# Side-chain swaps in a nanobody directed at a helical bacterial protein surface

An aspartate projected its negative charge from the mostly helical site, among methionines, isoleucines and glutamines. It belonged to the target, a nucleotide modification associated domain-containing protein from Bacteroidota. All structures and binding outcomes described here came from computation, and none was measured.

The target sequence was: MTDKTLAQYRQIMVTCRQLFDQKNKDYGTSWRILRLPSITDQIYIKAQRIRTIQDKGSQMVGDDIASEFIGIINYSLMALIQIQLRNDTRLEIPLREVTEYYQKHSEVSQQLLSHKNHDYGEAWRVMRITSITDIILMKLLRIKRIEDNQGKTLVSEGIDAGYKDMINYSVFALILMMEQNQNQVNNQANNHEQNHERKNQKIEKL

The starting nanobody was: QVQLQESGGGLVQPGGSLRLSCAASGTIASMFLMGWYRQAPGKERELVASIFSDGSTNYAESVEGRFTISRDNVKNTLYLQMNSLKPEDTAMYYCRDFIINSWGQGTQVTVSS

Here is the predicted structure of the unmutated complex.
């Protein structure tokens, strides 16, 4: 993983954790009542909202999807915690413990990305954000099928991998949103004047 | 809790300039994606500009080239530099944190001869 990508990933995950911690402070761990299918449905609703906004085609409403991707990350981490704690009956968990579980699952998801980037490079950087949304929807439909068919034995087989993938795809989408805006600004700016001033270093009066 | 407080509005002549500020208190992480909206009387609220924590920006077509959004991460403050103001820019301007969906109370900008 490049140093740039790692810094972007970490910046996004800090934001996600701080929001998660604030909600736990405000509401406790009331989300512990949620069964995995309920969490899957919440993520599905968010992914559908993203698709609906993308279908409008307006860049100015496109920024609203950022909060939905952050929500997908946090609900997916919440699902991983629920899988880990499947035999734990506590509804209220000390917030220090919950933060540790969150951080460990976040680190595992980051390590998974580092292994894939080592093997395949950063191929996701050429993806469309709309394609990322569709992949997340496809993974959600697979998870829902597993949940609907697991009346017999399997609790988490393949599902935890699906949540980790959705975390990483959501991070990719957020990185691409930031980079696409930066590319748009560079193309629209008078690049000769700004590049010339920065090259000459007379300009850092901003 | 994050609190957003706008300032810097006022009355200005066409062609003039104003600089709006939005002070954020509370959590720094909630400033991941920030924006300025405006609402003219009888119209819907519209996004004017947005900025990510890495400094990347987006602008409404109507203000591109005239307005500049910026941020000071040390002061947790968002700015909107408005140049070449037009009567059509007259509106209440609001600061928003997109991630927590938090809004300021607004600051009035009036562009009038």
């Amino acid at each position: 993983m490049t140093d740039k990508t790692l810094a972007q990933y970490r910046q996004i995950m800090v934001t996600c954790r701080q929001l998660f911690d604030q909600k736990n402070k405000d509401y406790g761990t009331s989300w512990r009542i949620l069964r995995l299918p309920s969490i899957t449905d919440q993520i599905y609703i968010k992914a559908q909202r993203i698709r609906t906004i993308q279908d409008k085609g307006s860049q100015m409403v496109g920024d609203d999807i950022a909060s939905e991707f952050i929500g997908i990350i946090n609900y997916s981490l919440m699902a991983l915690i629920q899988i880990q704690l499947r035999n734990d009956t506590r509804l209220e968990i000390p917030l220090r413990e919950v933060t540790e579980y969150y951080q460990k699952h976040s680190e595992v998801s980051q390590q998974l990305l580092s292994h894939k980037n080592h093997d395949y490079g950063e191929a996701w950087r050429v993806m469309r954000i709309t394609s990322i949304t569709d992949i997340i929807l496809m993974k959600l439909l697979r998870i829902k099928r597993i949940e609907d068919n697991q009346g017999k034995t399997l609790v988490s087989e393949g599902i935890d991998a699906g949540y980790k993938d959705m975390i990483n795809y959501s991070v990719f989408a957020l990185i691409l949103m930031m980079e696409q805006n930066q590319n748009q600004v560079n193309n629209q700016a008078n690049n000769h004047e700004q590049n010339h001033e920065r090259k000459n270093q007379k300009i850092e009066k901003l | 809790q994050v609190q957003l407080q706008e300032s810097g509005g006022g009355l200005v002549q066409p062609g003039g300039s104003l600089r709006l500020s939005c002070a954020a208190s509370g959590t720094i992480a909630s400033m991941f994606l920030m924006g300025w909206y405006r609402q003219a009387p009888g119209k819907e609220r519209e996004l004017v500009a947005s900025i990510f924590s890495d400094g990347s920006t987006n602008y409404a077509e109507s203000v591109e080239g005239r307005f500049t959004i910026s941020r000071d991460n040390v002061k947790n403050t968002l700015y909107l530099q408005m140049n070449s103001l037009k009567p059509e820019d007259t509106a209440m301007y609001y600061c928003r944190d997109f991630i927590i969906n938090s809004w300021g109370q607004g600051t009035q900008v009036t562009v009038s001869s």

Residues were numbered sequentially along each chain, without an antibody scheme. Each variant was compared with the parent sequence, meaning the best design up to that point.

## Glutamine in place of Asn58

The binder's Asn58, in CDR2, only grazed target Gln59, Asp63, Asn181 and Gln184. Glutamine in its place left predicted affinity about the same, and the parent sequence was retained. The longer side chain reached target Met60, a contact that apparently added little.

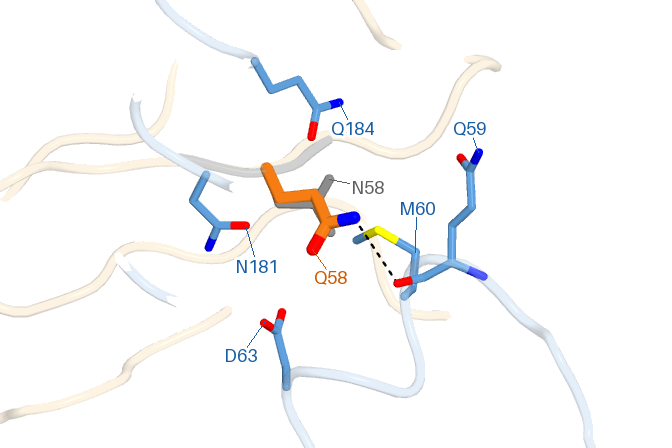
Glutamine in place of Asn58 near target Gln59, Met60, Asp63 and Asn181, with the old side chain gray, the new one orange and target residues blue. Throughout, dashed lines are the polar contacts of just the one model drawn; the text counts only contacts that most of the models share.

## Isoleucine in place of Ser53

Ser53, also in CDR2, formed a hydrogen bond with target Gln11. The variant with isoleucine here ranked better and became the parent sequence. The binder shifted, and Ile53 lay against Gln11. Burying a branched hydrocarbon against the glutamine probably outweighed the lost hydrogen bond, although the shift may also have contributed.

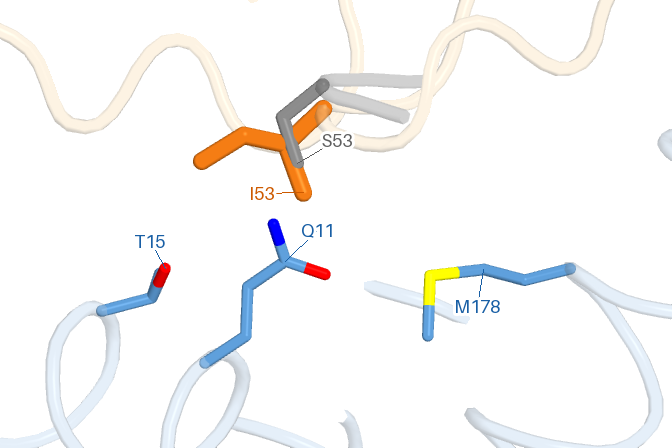
Isoleucine in place of Ser53, with target Gln11, Thr15 and Met178.

## Alanine in place of Ile53

The newly installed Ile53, resting on target Gln11, was then shortened to alanine. Predicted affinity fell, so isoleucine stayed. Alanine still touched Gln11, but binder Ser56 lost its hydrogen bond to the backbone of target Met178. Together with the serine result, this suggested that position 53 benefited from nonpolar bulk.

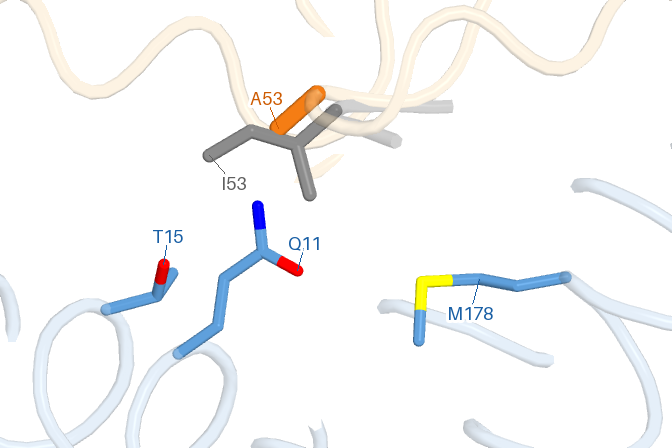
Alanine in place of Ile53, with target Gln11, Thr15 and Met178.

## Asparagine in place of Asp54 and arginine in place of Asn58

Two CDR2 swaps came together: asparagine for Asp54, which lay against target Met178, and arginine for the scarcely engaged Asn58. The variant scored above the parent sequence, and both were carried forward.

Asn54 kept the Met178 contact, while Arg58 lay along target Asp63 and Asn181 and formed a salt bridge with the aspartate. Binder Ser30 also met target Thr15. The charge pair, which glutamine could not have supplied, was a plausible source of the gain, but so was removing a charge beside the methionine. Neither swap was examined alone.

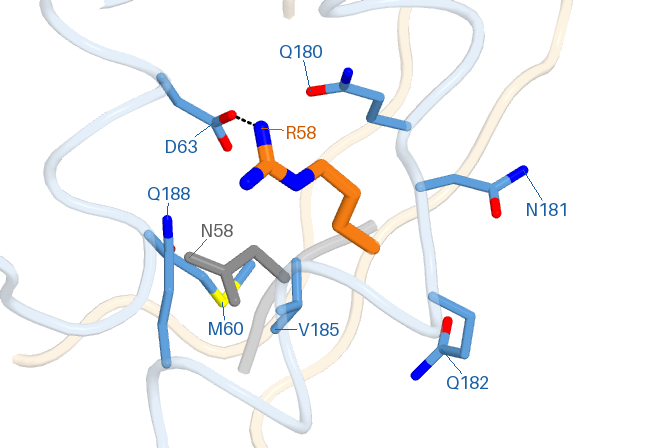
Arginine in place of Asn58, with target residues including Met60, Asp63 and Asn181.

## Aspartate in place of Ser50 and asparagine in place of Phe52

In CDR2, Ser50 was hydrogen-bonded to target Asp63, and Phe52 covered target Met177 and Met178. Replacing them with aspartate and asparagine, respectively, was predicted to be severely damaging, and both swaps were discarded. The binder could not be placed reliably on the target. Repulsion from Asp63 and loss of the ring over the methionines were both reasonable explanations, which this variant could not separate.

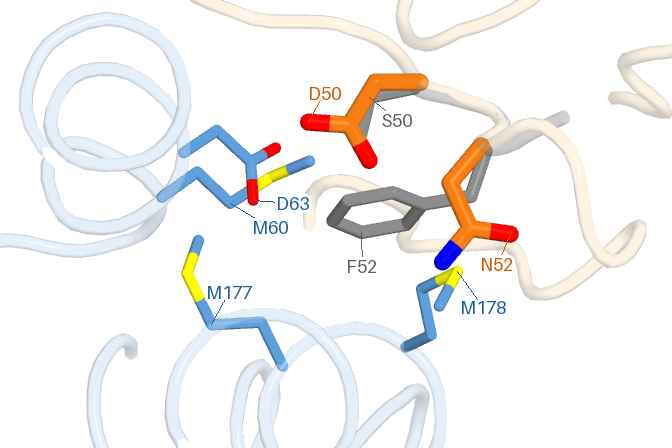
Aspartate in place of Ser50 and asparagine in place of Phe52, laid onto the earlier design's pose, with target Met60, Asp63, Met177 and Met178.

## Asparagine in place of Ser30

Ser30 of CDR1 touched target Thr15. With asparagine there, the variant ranked about level with the parent sequence and was not adopted. Asn30 formed hydrogen bonds with target Thr15 and Gln18, and binder Ile28 reached target Gln22. The new bonds may merely have repaid the cost of separating these polar groups from water.

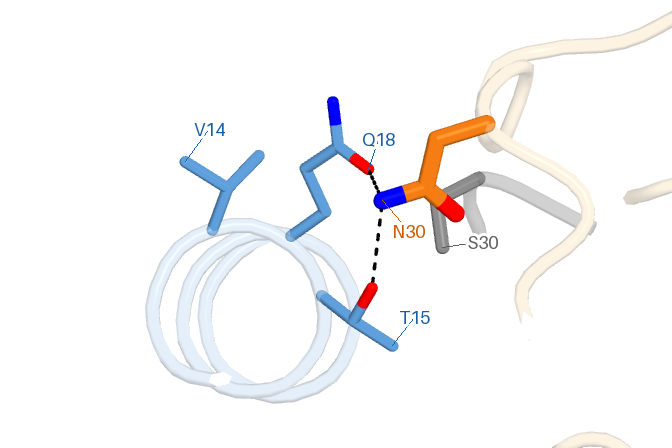
Asparagine in place of Ser30, with target Val14, Thr15 and Gln18.

## Asparagine in place of Ser30, phenylalanine in place of Leu33 and leucine in place of Phe98

Asparagine again replaced Ser30 beside target Thr15, now with phenylalanine for Leu33 in CDR1 and leucine for Phe98 in CDR3. Both Leu33 and Phe98 had rested on target Asp63. Predicted affinity rose, and all three swaps entered the parent sequence.

Phe33 and Leu98 maintained contact with Asp63, and the Phe33 ring extended to target Ala66. Asn30 bonded to target Thr15 and Gln18 as before. Elsewhere in the binder, Ile28 met target Leu19 and Gln22, Arg58 gained a hydrogen bond to the backbone of target Met177, and Ile99 left target Ser67. Since Asn30 alone had been neutral, the gain probably required one or both hydrophobic swaps, perhaps through a closer fit around Asp63.

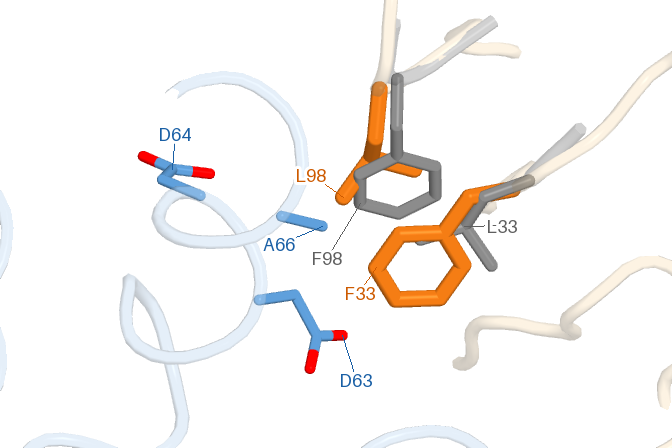
Phenylalanine in place of Leu33 and leucine in place of Phe98, with target Asp63, Asp64 and Ala66.

## Glutamine in place of Asn30

The binder's Asn30, bonded to target Thr15 and Gln18, was lengthened to glutamine. The swap was predicted to be tolerated but brought no advantage, and asparagine remained. Gln30 leaned on Thr15 and kept that hydrogen bond while losing the one to Gln18, and the backbone of binder Tyr59 bonded to target Gln59. Position 30 thus seemed to accept several neutral polar side chains.

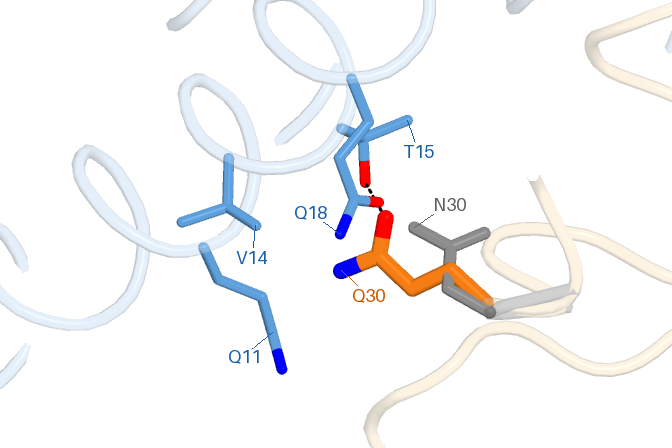
Glutamine in place of Asn30, with target Gln11, Val14, Thr15 and Gln18.

## Methionine in place of Phe32

Phe32 of CDR1 sat among target Ile12, Thr15, Ile70 and Met178, a largely nonpolar cluster assembled from distant parts of the chain. The methionine variant scored far below the parent sequence and was dropped. Met32 retained Ile12 and Thr15 but no longer reached Ile70 or Met178, and binder Arg58 lost its bond to target Met177. A slender, flexible side chain apparently could not span the cluster as the ring had.

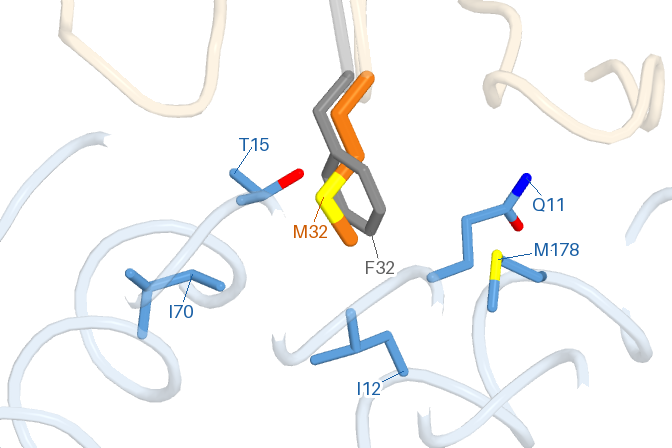
Methionine in place of Phe32, with target Gln11, Ile12, Thr15, Ile70 and Met178.

## Tyrosine in place of Phe32, aspartate in place of Asn54 and methionine in place of Leu98

Tyrosine replaced Phe32 in the same cluster, aspartate replaced Asn54, and methionine replaced Leu98. Asn54 had touched target Met178 and bonded to its backbone, while Leu98 had adjoined target Asp63. This variant ranked far worse and was set aside.

No dependable model of the complex emerged, so contacts could not explain the result. A tyrosine hydroxyl may have been hard to accommodate among nonpolar groups, and an aspartate side chain cannot donate a hydrogen bond, but no single swap could be blamed.

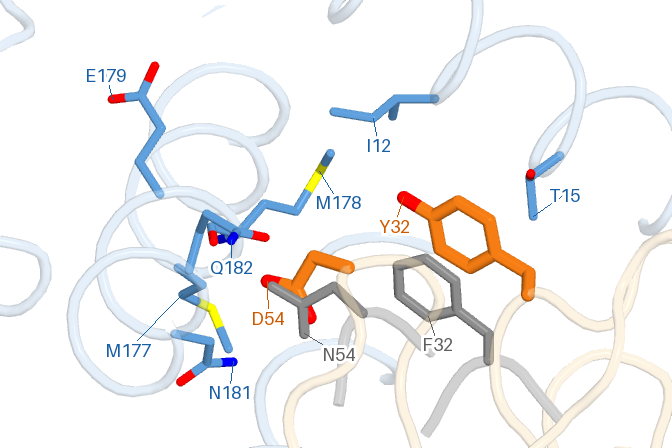
Tyrosine in place of Phe32 and aspartate in place of Asn54, with target residues including Ile12, Thr15, Met177 and Met178.

## Isoleucine in place of Phe32

Isoleucine alone was substituted for Phe32, between target Ile12, Thr15, Ile70 and Met178. Predicted affinity fell steeply, and phenylalanine was kept. The binder's placement was too uncertain for contacts to be assigned. As with methionine, hydrophobicity seemed insufficient, and the cluster probably required the reach and flat shape of a phenyl ring.

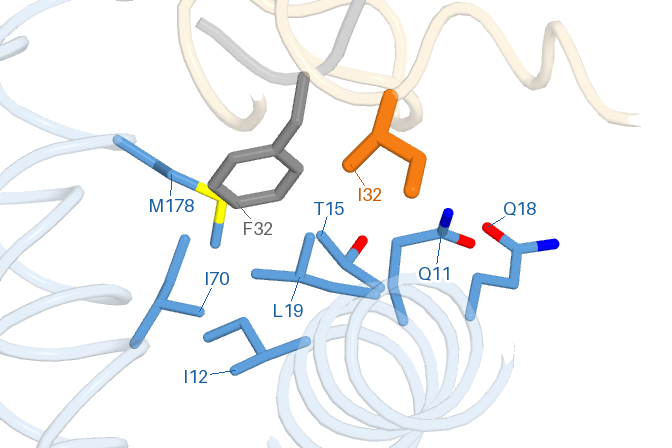
Isoleucine in place of Phe32, with target residues including Ile12, Thr15, Ile70 and Met178.

## Histidine in place of Phe33, tyrosine in place of Ser56 and tryptophan in place of Tyr59

In the binder, Phe33 lay on target Asp63 and Ala66, Ser56 bonded to the backbone of target Met178, and Tyr59 just brushed target Gln59. Swapping them for histidine, tyrosine and tryptophan, respectively, was predicted to be highly damaging, and the parent sequence stood.

The binder moved, bringing His33 to target Gly62 and Tyr56 against target Met178 and Gln180, with Trp59 only skimming target Glu204 and Leu206. Binder Ile99 regained target Ser67, but the hydrogen bonds from positions 56 and 58 to the target backbone were lost. Added bulk in CDR2 or a more polar ring at position 33 could have displaced the binder.

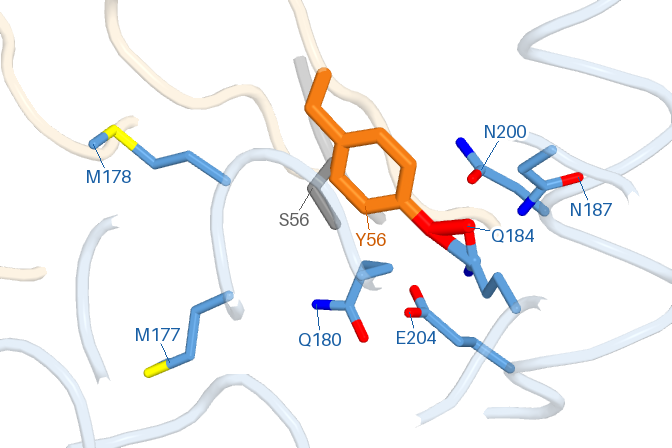
Tyrosine in place of Ser56, with target residues including Met177, Met178 and Gln180.

## Glutamine in place of Ser56

Ser56, the CDR2 partner of the target's Met178 backbone, was next swapped alone for glutamine. The variant ranked far worse and was rejected. In a shifted pose, Gln56 made only glancing contact with target Gly62, Gln180 and Gln182. Binder Ile28 came off target Leu19 and Gln22, and Asn30 lost its bond to target Gln18. New contacts, including binder Phe32 with target Leu174, did not compensate. Either the added length or the missing serine hydrogen bond might have been responsible.

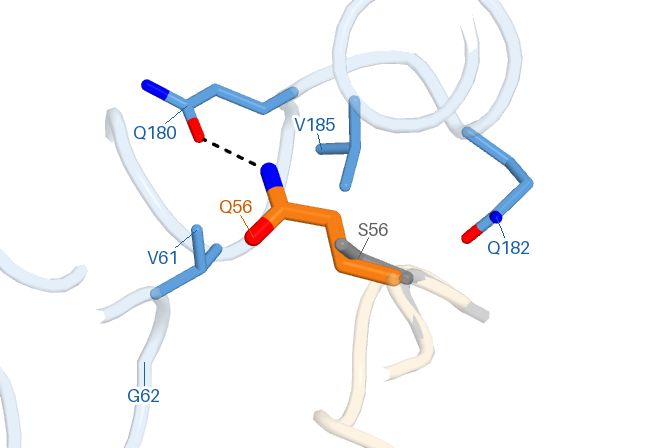
Glutamine in place of Ser56, with the old binder laid onto the new pose near target Gly62, Gln180 and Gln182.

## Aspartate in place of Ser50

Aspartate again replaced Ser50, the hydrogen-bond partner of target Asp63, this time with binder Phe52 intact. The variant scored far below the parent sequence, which kept its serine. The pose changed, and Asp50 bonded to target Asn181 but lay close to Asp63, while binder Arg58 lost its bond to target Met177. Repulsion between the carboxylates was the likely cause. Because this swap was damaging alone, the earlier double swap did not establish the importance of Phe52.

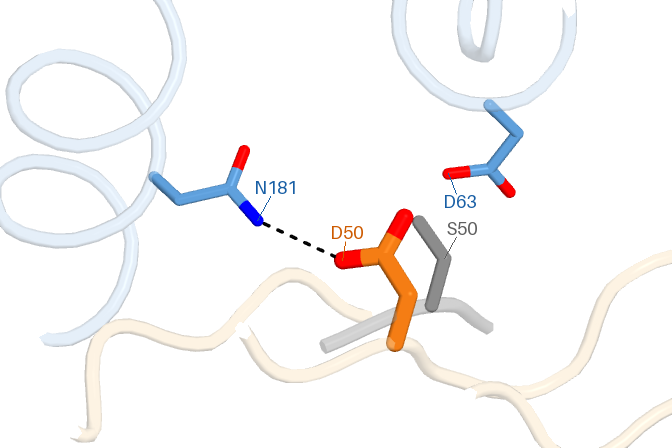
Aspartate in place of Ser50, with target Asp63 and Asn181.

## Alanine in place of Ser56

Alanine in place of Ser56 removed the hydroxyl that bonded to the backbone of target Met178. Predicted affinity was essentially unchanged, and the parent sequence was retained. Ala56 nestled against Met178, and binder Arg58 lost its bond to target Met177. Both hydrogen bonds therefore appeared dispensable, making size the likelier problem with glutamine and possibly with tyrosine.

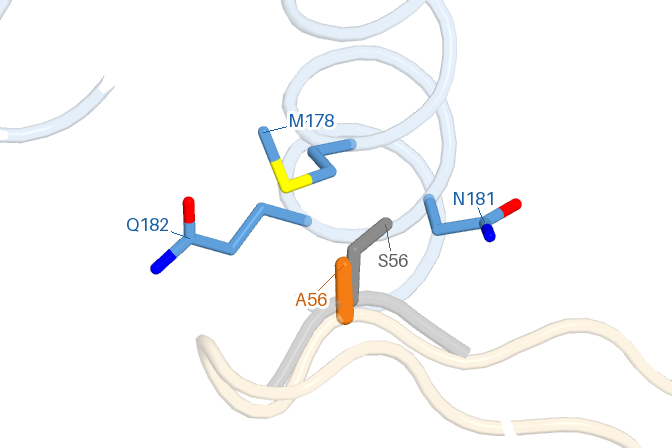
Alanine in place of Ser56, with the old binder laid onto the new pose near target Met178, Asn181 and Gln182.

## The resulting design and the preferences of the target

The best design overall carried Asn30, Phe33, Ile53, Asn54, Arg58 and Leu98. It ranked far better than the starting nanobody, and its interface was predicted with confidence.

Its sequence was: QVQLQESGGGLVQPGGSLRLSCAASGTIANMFFMGWYRQAPGKERELVASIFINGSTRYAESVEGRFTISRDNVKNTLYLQMNSLKPEDTAMYYCRDLIINSWGQGTQVTVSS

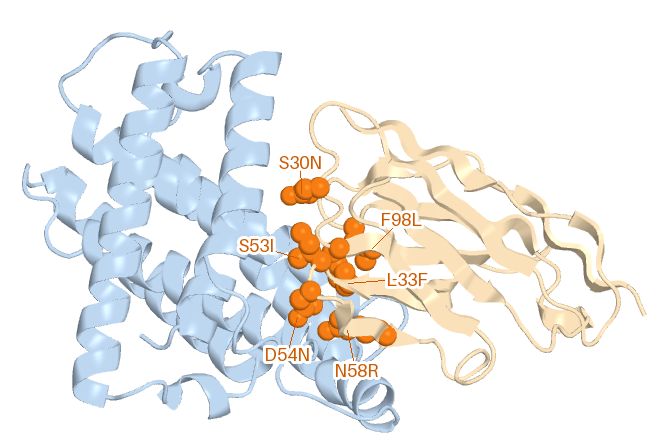
The whole final complex, with the target pale blue, the binder pale orange and side chains that differ from the start as orange spheres.

The predictions favored phenylalanine at binder position 32, spanning target Ile12, Thr15, Ile70 and Met178, and a substantial nonpolar residue at 53 against target Gln11. Around target Asp63, they favored serine over aspartate at 50. They also favored Arg58 with Asn54, and Phe33 with Leu98 and Asn30, although only as groups. Position 56 was best kept small, whereas 30 accepted serine, asparagine or glutamine. Binder Phe52 on the target methionines, Arg96 paired with target Asp64, and Ile99 on target Ala66 and Ile70 also formed part of the modelled interface, but their individual contributions were untested. The swaps that the predictions most clearly disfavored were loss of the phenyl ring at 32, a negative charge at 50 and a long side chain at 56.